Student: The target is the addiction module toxin RelE from unclassified Elusimicrobiota.

Target sequence: MCFYRTAGGRCQACDYARAMDINHQAKAKRWFQALAEMGPELPGEYGKRLRDGIWELRIIVLHHQHRFLYSFWGNIVLVTNAFLKKSQEVPEGEIEKSIKAMADWQARRGWENL

Starting minibinder: MSARERYEERKAELREAVRRLNAAIAAVRADRTGDPELRRRLIEAMREFMRLANENPEVAEDLAEELNDGFEDFDYDRFR

Structure prediction before any mutation:
């Protein structure tokens, strides 16, 4: 499992996770470990398939619905971007960001930096 | 049972649920074979933790720092 970084070294998903309330971070860290161990076998209530090979990790704390988008590359789980879900629909812009992040990661051979 | 005693009981239950969740994560990580029983136990521990935290949000908030400190810190850079 790894978190996507741009060529400039920015990790939007890391920055989002570090900015979460401590209560939410405690749950997020455990959910990240569960995702790393379970991969696509993580139940749909926690990890839901969207489209174009993009999945969403659901971290729900009270009224806060944190979403981390991720994809698979062989045995690697790549977490690409995160957002707070404010509506019933996943914003198309966030899915597009995830697709672009995966393409950039592949183009720079991101698996060679693990 | 007093309100204070119920609160302390719920706090103890949430601590135990977190302990079981941490153990279940460690067991699946150590196994490497994908044992379906260990995976089922991890999912059960996740669901139990969610149930207790959602039913007792005040308790979950009061324990937040303890639960975060008691979990191994993520180095997001080590997962590249």

Tutor: All structures and binding effects here are computed, not measured, and may be mistaken.

Student: If you tried p.Leu21Glu/p.Arg47Gln in the binder, what would you anticipate?

Tutor: A predicted decline, so the starting design remains the current lead. In helix 1, Glu21 adds a salt bridge to target Arg30, which leucine only rests against. In helix 2, Gln47 trades arginine's bridge to target Glu45 for a hydrogen bond to target Tyr46. That trade may cost more than Glu21 gains, but neither mutation is tested alone.

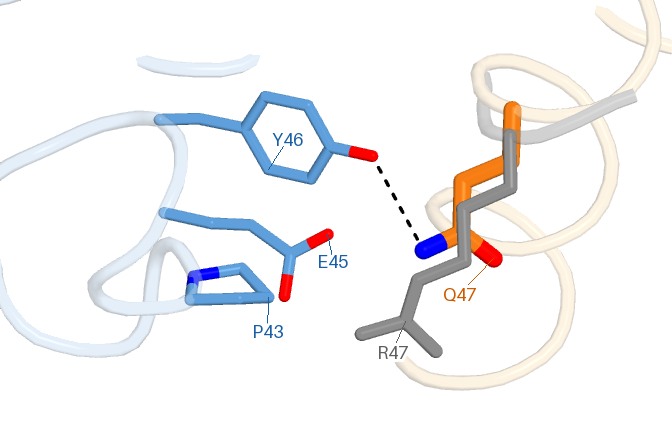
p.Arg47Gln, old side chain gray and new orange, with target Pro43, Glu45 and Tyr46 in blue. The close-ups each come from a single predicted structure, whose polar contacts are dashed; the text counts only contacts that most of the models share.

Student: Does p.Leu67Lys/p.Asn68Val leave binding intact?

Tutor: No, it impairs predicted binding. In helix 3, position 67 loses its backbone hydrogen bond to target Arg30. Asn68 lies against target Ile22 and Ala26 and hydrogen-bonds to Lys29, whereas valine, with no polar side-chain group, merely grazes Arg30.

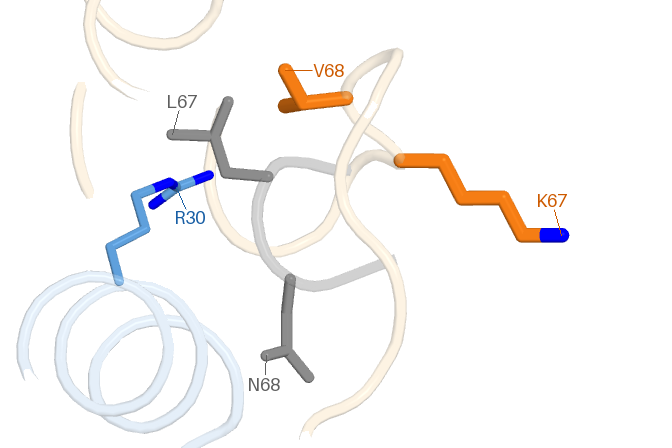
p.Leu67Lys/p.Asn68Val near target Arg30, with the old binder overlaid on the new pose.

Student: Is p.Ile25Leu/p.Asp69Glu predicted to make the better binder?

Tutor: Yes, predicted better, and it becomes the current lead. Leu25 in helix 1 keeps isoleucine's contacts with target Arg30 and Gln33 and also reaches Ala34, perhaps because it branches farther from the backbone. Binder loop residue 69 has no lasting contact before or after, though it could still contribute.

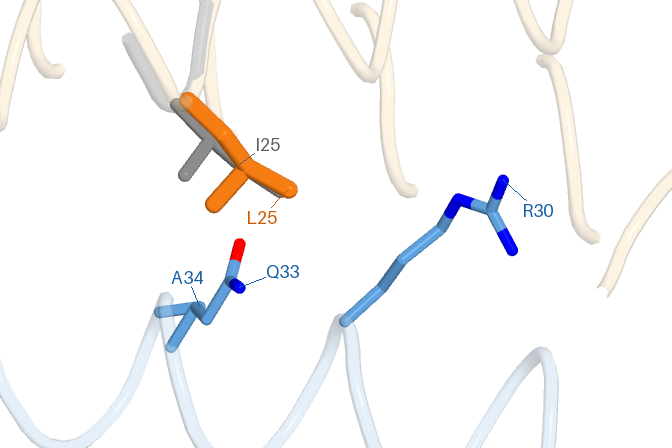
p.Ile25Leu with target Arg30, Gln33 and Ala34.

Student: What's the effect of p.Asn22Asp?

Tutor: Positive, by prediction, and it is carried forward. This helix 1 residue's hydrogen bond to target Arg30 becomes a salt bridge. Aspartate is about the size of asparagine, so its negative charge is the likely advantage.

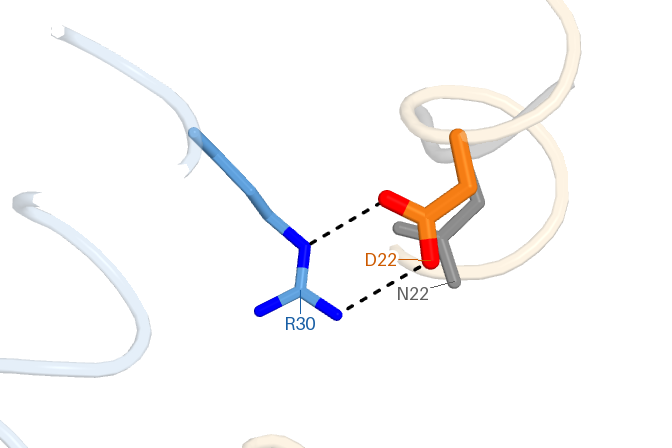
p.Asn22Asp with target Arg30.

Student: Should I worry about p.Arg29Tyr/p.Arg39Gly/p.Asp77Pro?

Tutor: Yes, binding is predicted to worsen greatly. Tyr29 in helix 1 still lies against target Glu37. But removing Arg39 from helix 2 forfeits a salt bridge to target Glu41 and a hydrogen bond to Glu37's backbone, while Pro77 in the binder's tail loop loses the bridge to target Arg5. The missing charge pairs plausibly matter.

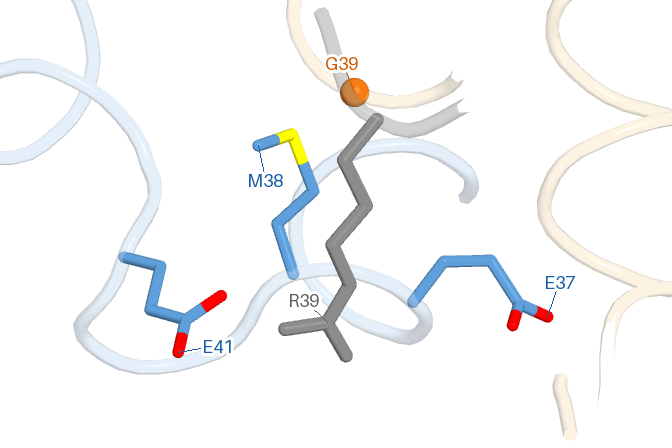
p.Arg39Gly with target Glu37, Met38 and Glu41.

Student: What would you anticipate from p.Phe49Trp/p.Ala53Gly?

Tutor: Essentially no predicted change, so the current lead stays. In helix 2, Trp49 keeps phenylalanine's contacts with target Lys27 and Trp31 and adds Ala26 and Arg30. Binder position 53 has no stable contact either way. Glycine might offset a gain by loosening the helix, or the extra contacts may be worth little.

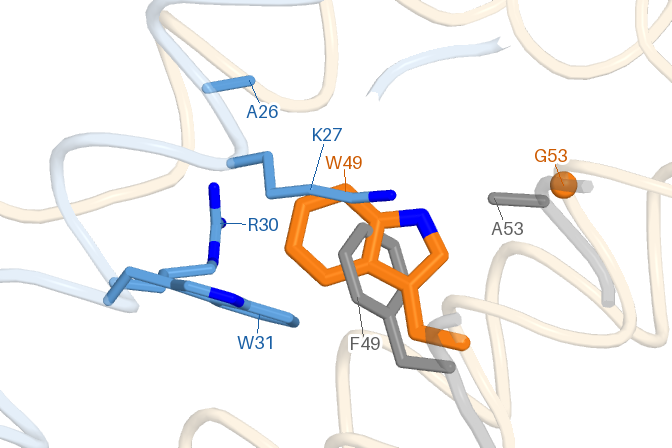
p.Phe49Trp/p.Ala53Gly with target Ala26, Lys27, Arg30 and Trp31.

Student: Does binding hold up with p.Val18Gln/p.Pro57Met/p.Phe74Trp?

Tutor: No, it is predicted to suffer badly. Gln18 in helix 1 meets target Arg30 more fully than valine, and Met57 in helix 3 reaches target Ile60 as well as Leu62. In the tail, Trp74 keeps target Lys29 but loses Phe32. Losing that aromatic pairing may hurt, though the contacts don't clearly explain so large a drop.

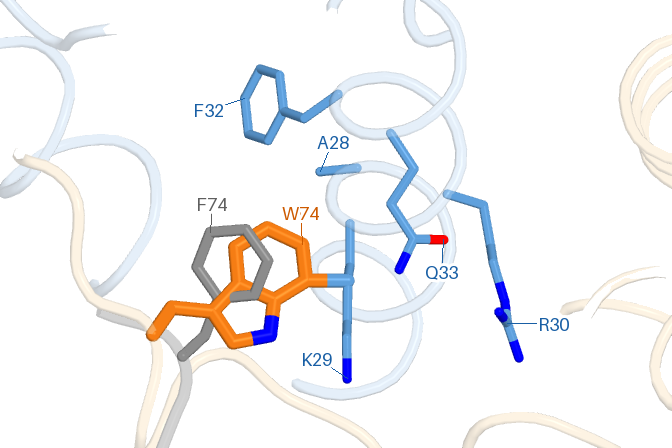
p.Phe74Trp with target Ala28, Lys29, Arg30, Phe32 and Gln33.

Student: Is the p.Glu16Arg/p.Tyr76Phe variant expected to bind better?

Tutor: Yes, predicted better, and both mutations join the current lead. In the tail, Phe76 retains tyrosine's contacts with target Phe3, Cys14, Ala17 and Arg18, gives up Phe32, and gains a backbone-to-backbone hydrogen bond with Phe3. This largely nonpolar patch may prefer a ring without a hydroxyl. Position 16 in helix 1 makes no persistent contact, but its share isn't isolated.

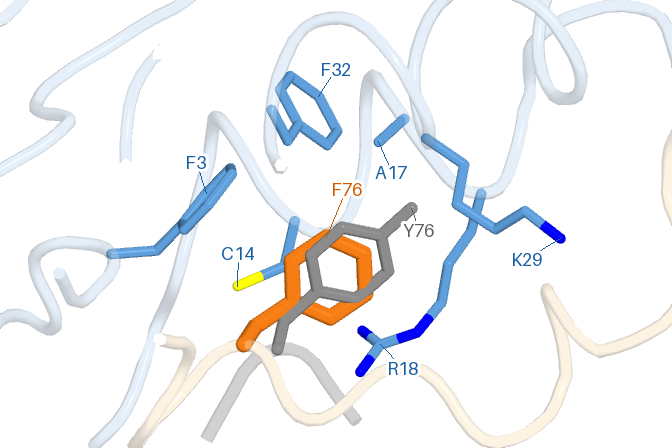
p.Tyr76Phe with target residues including Phe3, Cys14, Ala17 and Arg18.

Student: What does p.Val18Ala/p.Asn56Leu do?

Tutor: Negative is the prediction. Binder residue 18 still just brushes target Arg30, and loop residue 56 still has no regular partner, so their own contacts explain little. Elsewhere, binder Glu69 gains a salt bridge to target Arg30, while binder Leu67 and Asn68 lose hydrogen bonds to target Arg30 and Gln25, respectively.

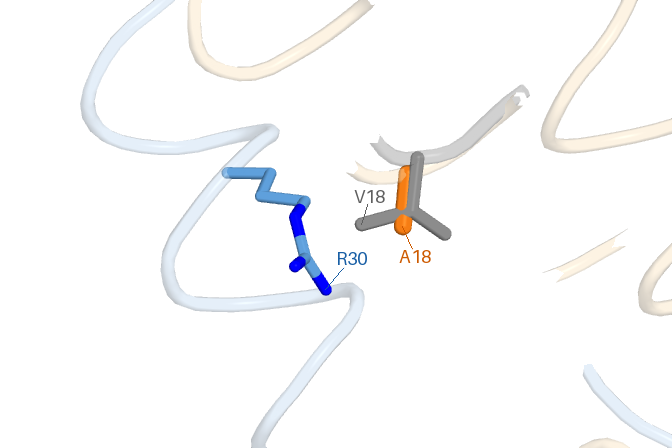
p.Val18Ala with target Arg30.

Student: Is p.Asn68Gly safe, or should I be concerned?

Tutor: Binding is predicted to worsen. In the current lead, Asn68 nestles against target Ile22, Gln25 and Ala26, hydrogen-bonding to Gln25 and the Ala26 backbone. Glycine keeps none of this. This round isolates the position, although added flexibility in helix 3 could matter alongside the lost contacts.

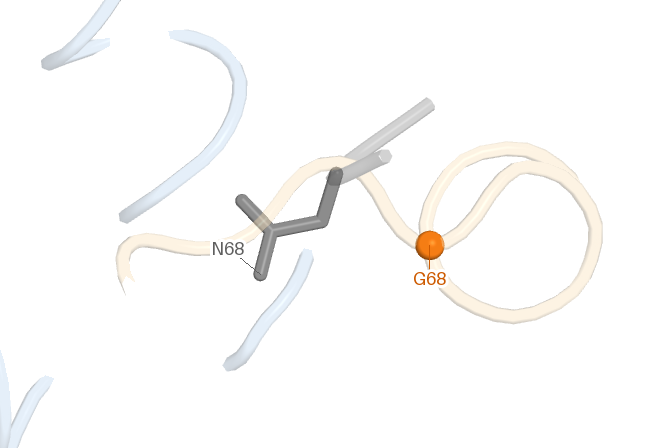
p.Asn68Gly, with the old binder overlaid on the new pose and no target residue near enough to draw.

Student: What outcome would you expect from p.Ile43Lys/p.Asn68Leu?

Tutor: A steep predicted decline. Lys43 in helix 2 gains a salt bridge to target Glu41 but loses isoleucine's contact with Pro43. Binder Leu68 touches only target Ile22, without asparagine's hydrogen bonds. The whole binder shifts, and its Leu25 leaves target Arg30, Gln33 and Ala34. New charge pairs apparently cannot make up for the disturbed fit.

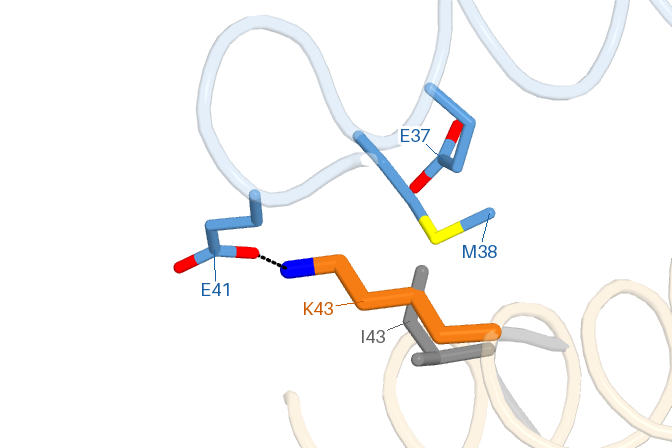
p.Ile43Lys with target Glu37, Met38 and Glu41, the old binder overlaid on the new pose.

Student: Does p.Ala64Val/p.Phe71Thr preserve binding?

Tutor: No, modelled binding falls sharply. Val64 in helix 3 touches target Ile22 and Asn23, as alanine does. In the tail, Phe71 spans target Ala17, Gln25 and Lys29, while threonine reaches only Lys29. It hydrogen-bonds there, but that is probably a poor substitute for the ring's broad surface.

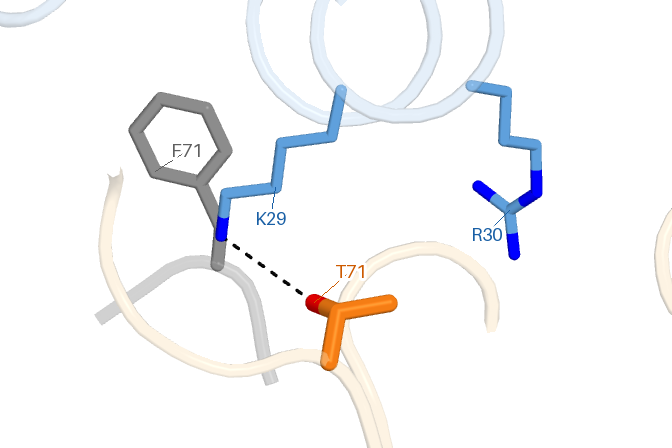
p.Phe71Thr with target Lys29 and Arg30, the old binder overlaid on the new pose.

Student: Is p.Glu69Lys/p.Phe76Met predicted to beat the current lead?

Tutor: No, predicted far worse. Binder Glu69 by now has a backbone hydrogen bond to target Lys29, and lysine loses it, possibly through charge repulsion. Binder Met76 keeps target Phe3 and Cys14 but loses Ala17, Arg18 and the backbone bond to Phe3. A flexible chain may fill this patch less well than a ring.

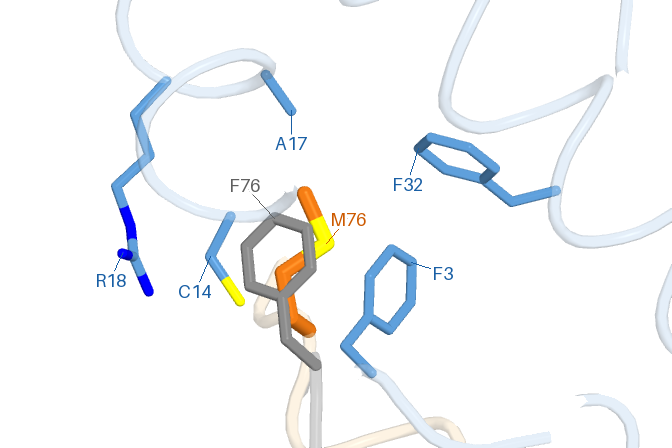
p.Phe76Met with target Phe3, Cys14, Ala17, Arg18 and Phe32.

Student: What's your verdict on p.Met1Gln/p.Val18Ala/p.Met50Asp?

Tutor: Positive, as computed, and all three are carried forward. In helix 2, Met50 rests on target Tyr46, whereas Asp50 forms a salt bridge with target Lys27 and touches Trp31. Binder residue 1 remains without a steady partner, and residue 18 still only skims target Arg30. The new charge pair is the likeliest explanation, though it isn't tested alone.

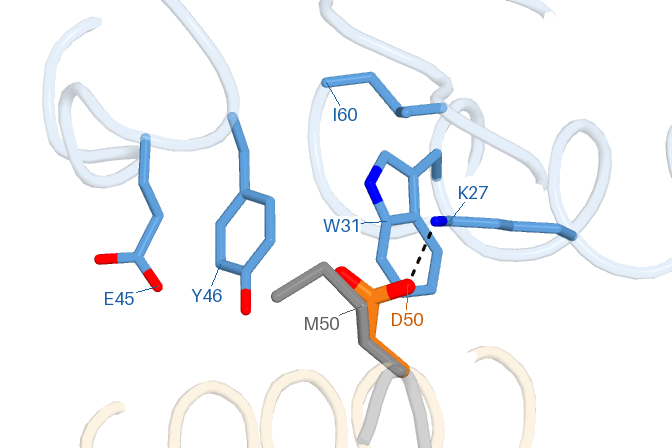
p.Met50Asp with target Lys27, Trp31, Glu45, Tyr46 and Ile60.

Student: Need I worry about p.Glu65Arg/p.Phe71Pro?

Tutor: Yes, predicted binding is much weaker. Arg65 in helix 3 scarcely reaches target Ile22, which glutamate lies against. Binder Pro71 keeps target Gln25 but loses Ala17 and Lys29. Binder Leu67 and Asn68 also lose their hydrogen bonds to the target, perhaps because proline reshapes the nearby backbone.

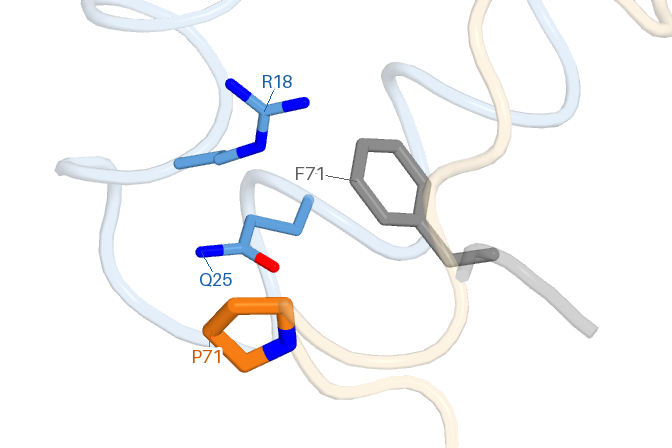
p.Phe71Pro with target Arg18 and Gln25, the old binder overlaid on the new pose.

Student: If you tried p.Leu25Ile, what would you anticipate?

Tutor: Essentially no change in predicted binding, so the current lead keeps Leu25. Isoleucine holds target Arg30 and Gln33 and loses Ala34. That contact seems to matter little here, which cautions against crediting leucine alone for the earlier gain from p.Ile25Leu/p.Asp69Glu.

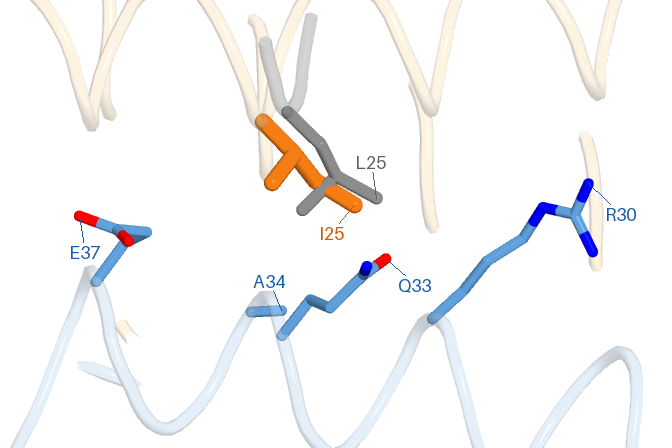
p.Leu25Ile with target Arg30, Gln33, Ala34 and Glu37.

Student: Does p.Phe76Pro leave binding intact?

Tutor: No, it is expected to impair binding. Proline touches target Phe3 and Cys14 but no longer Ala17 or Arg18, and the backbone bond to Phe3 disappears. Proline is smaller and lacks a backbone NH, but the methionine variant loses the same contacts, so the missing aromatic ring may be the common cause.

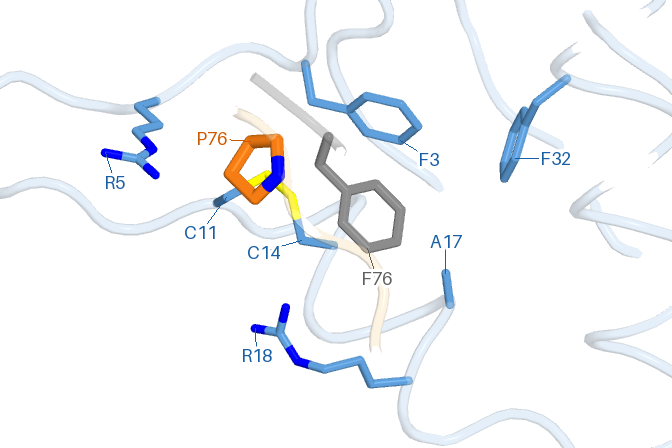
p.Phe76Pro with target residues including Phe3, Cys14, Ala17 and Arg18.

Student: Is p.Ala18Gly/p.Asp22Asn/p.Asp50Met predicted to be the better binder?

Tutor: No, predicted much worse. Binder Gly18 loses a faint contact with target Arg30, and Asn22 offers that arginine a hydrogen bond in place of a salt bridge. Binder Met50 touches target Lys27 and Trp31 but cannot pair with the lysine's charge. Removing both acids probably drives the decline, in keeping with the rounds that introduce them.

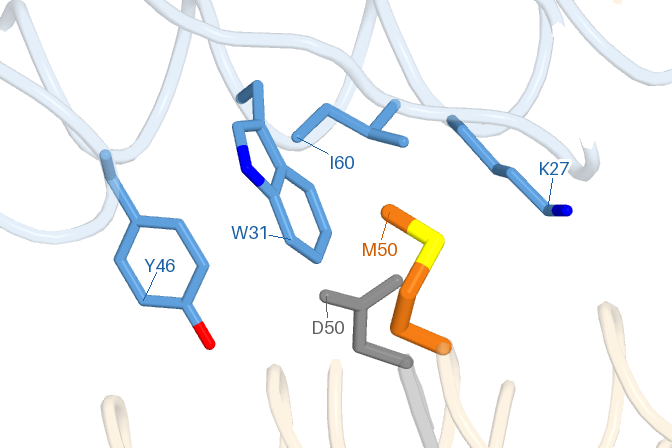
p.Asp50Met with target Lys27, Trp31, Tyr46 and Ile60.

Student: Which design comes out best overall?

Tutor: The one carrying p.Met1Gln/p.Glu16Arg/p.Val18Ala/p.Asn22Asp/p.Ile25Leu/p.Met50Asp/p.Asp69Glu/p.Tyr76Phe. It is predicted to bind far better than the start, with a confidently modelled interface.

Final sequence: QSARERYEERKAELRRAARRLDAALAAVRADRTGDPELRRRLIEAMREFDRLANENPEVAEDLAEELNEGFEDFDFDRFR

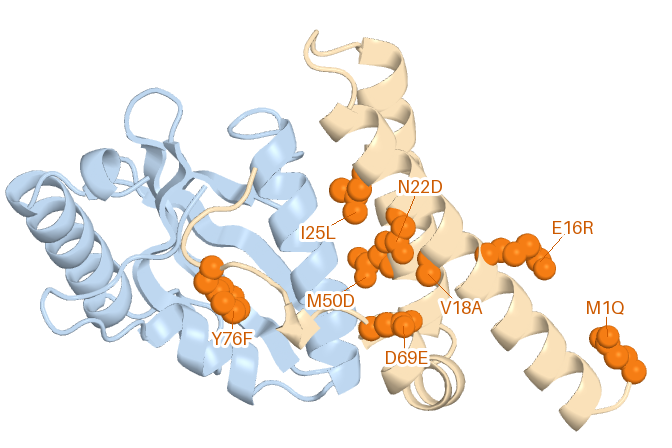
The final complex, target pale blue and binder pale orange, with side chains that differ from the start as orange spheres.

Student: So what does this target want from a binder?

Tutor: The predictions favor acids facing the positive residues on the target's helix: binder Asp22 against target Arg30 and, less directly supported, Asp50 against target Lys27. They also favor keeping binder Arg39, Arg47 and Asp77, which pair with target Glu41, Glu45 and Arg5, respectively, though these are only changed alongside other mutations.

For nonpolar packing, leucine or isoleucine serves at binder position 25, and the best design keeps Ile43 against target Met38 and Pro43. Binder position 68 favors asparagine, which hydrogen-bonds to target Gln25 and Ala26; variants with glycine, valine or leucine there all fare worse. In the tail, the predictions favor phenylalanine at 71, 74 and 76: the first across target Ala17, Gln25 and Lys29, the second on Phe32, and the third on the patch around Phe3 and Cys14.

They argue against replacing those rings, putting proline at binder positions 71, 76 or 77, or giving up established salt bridges. Extra contacts are no guarantee either, since the variant with tryptophan at 49 touches more of the target without any predicted gain.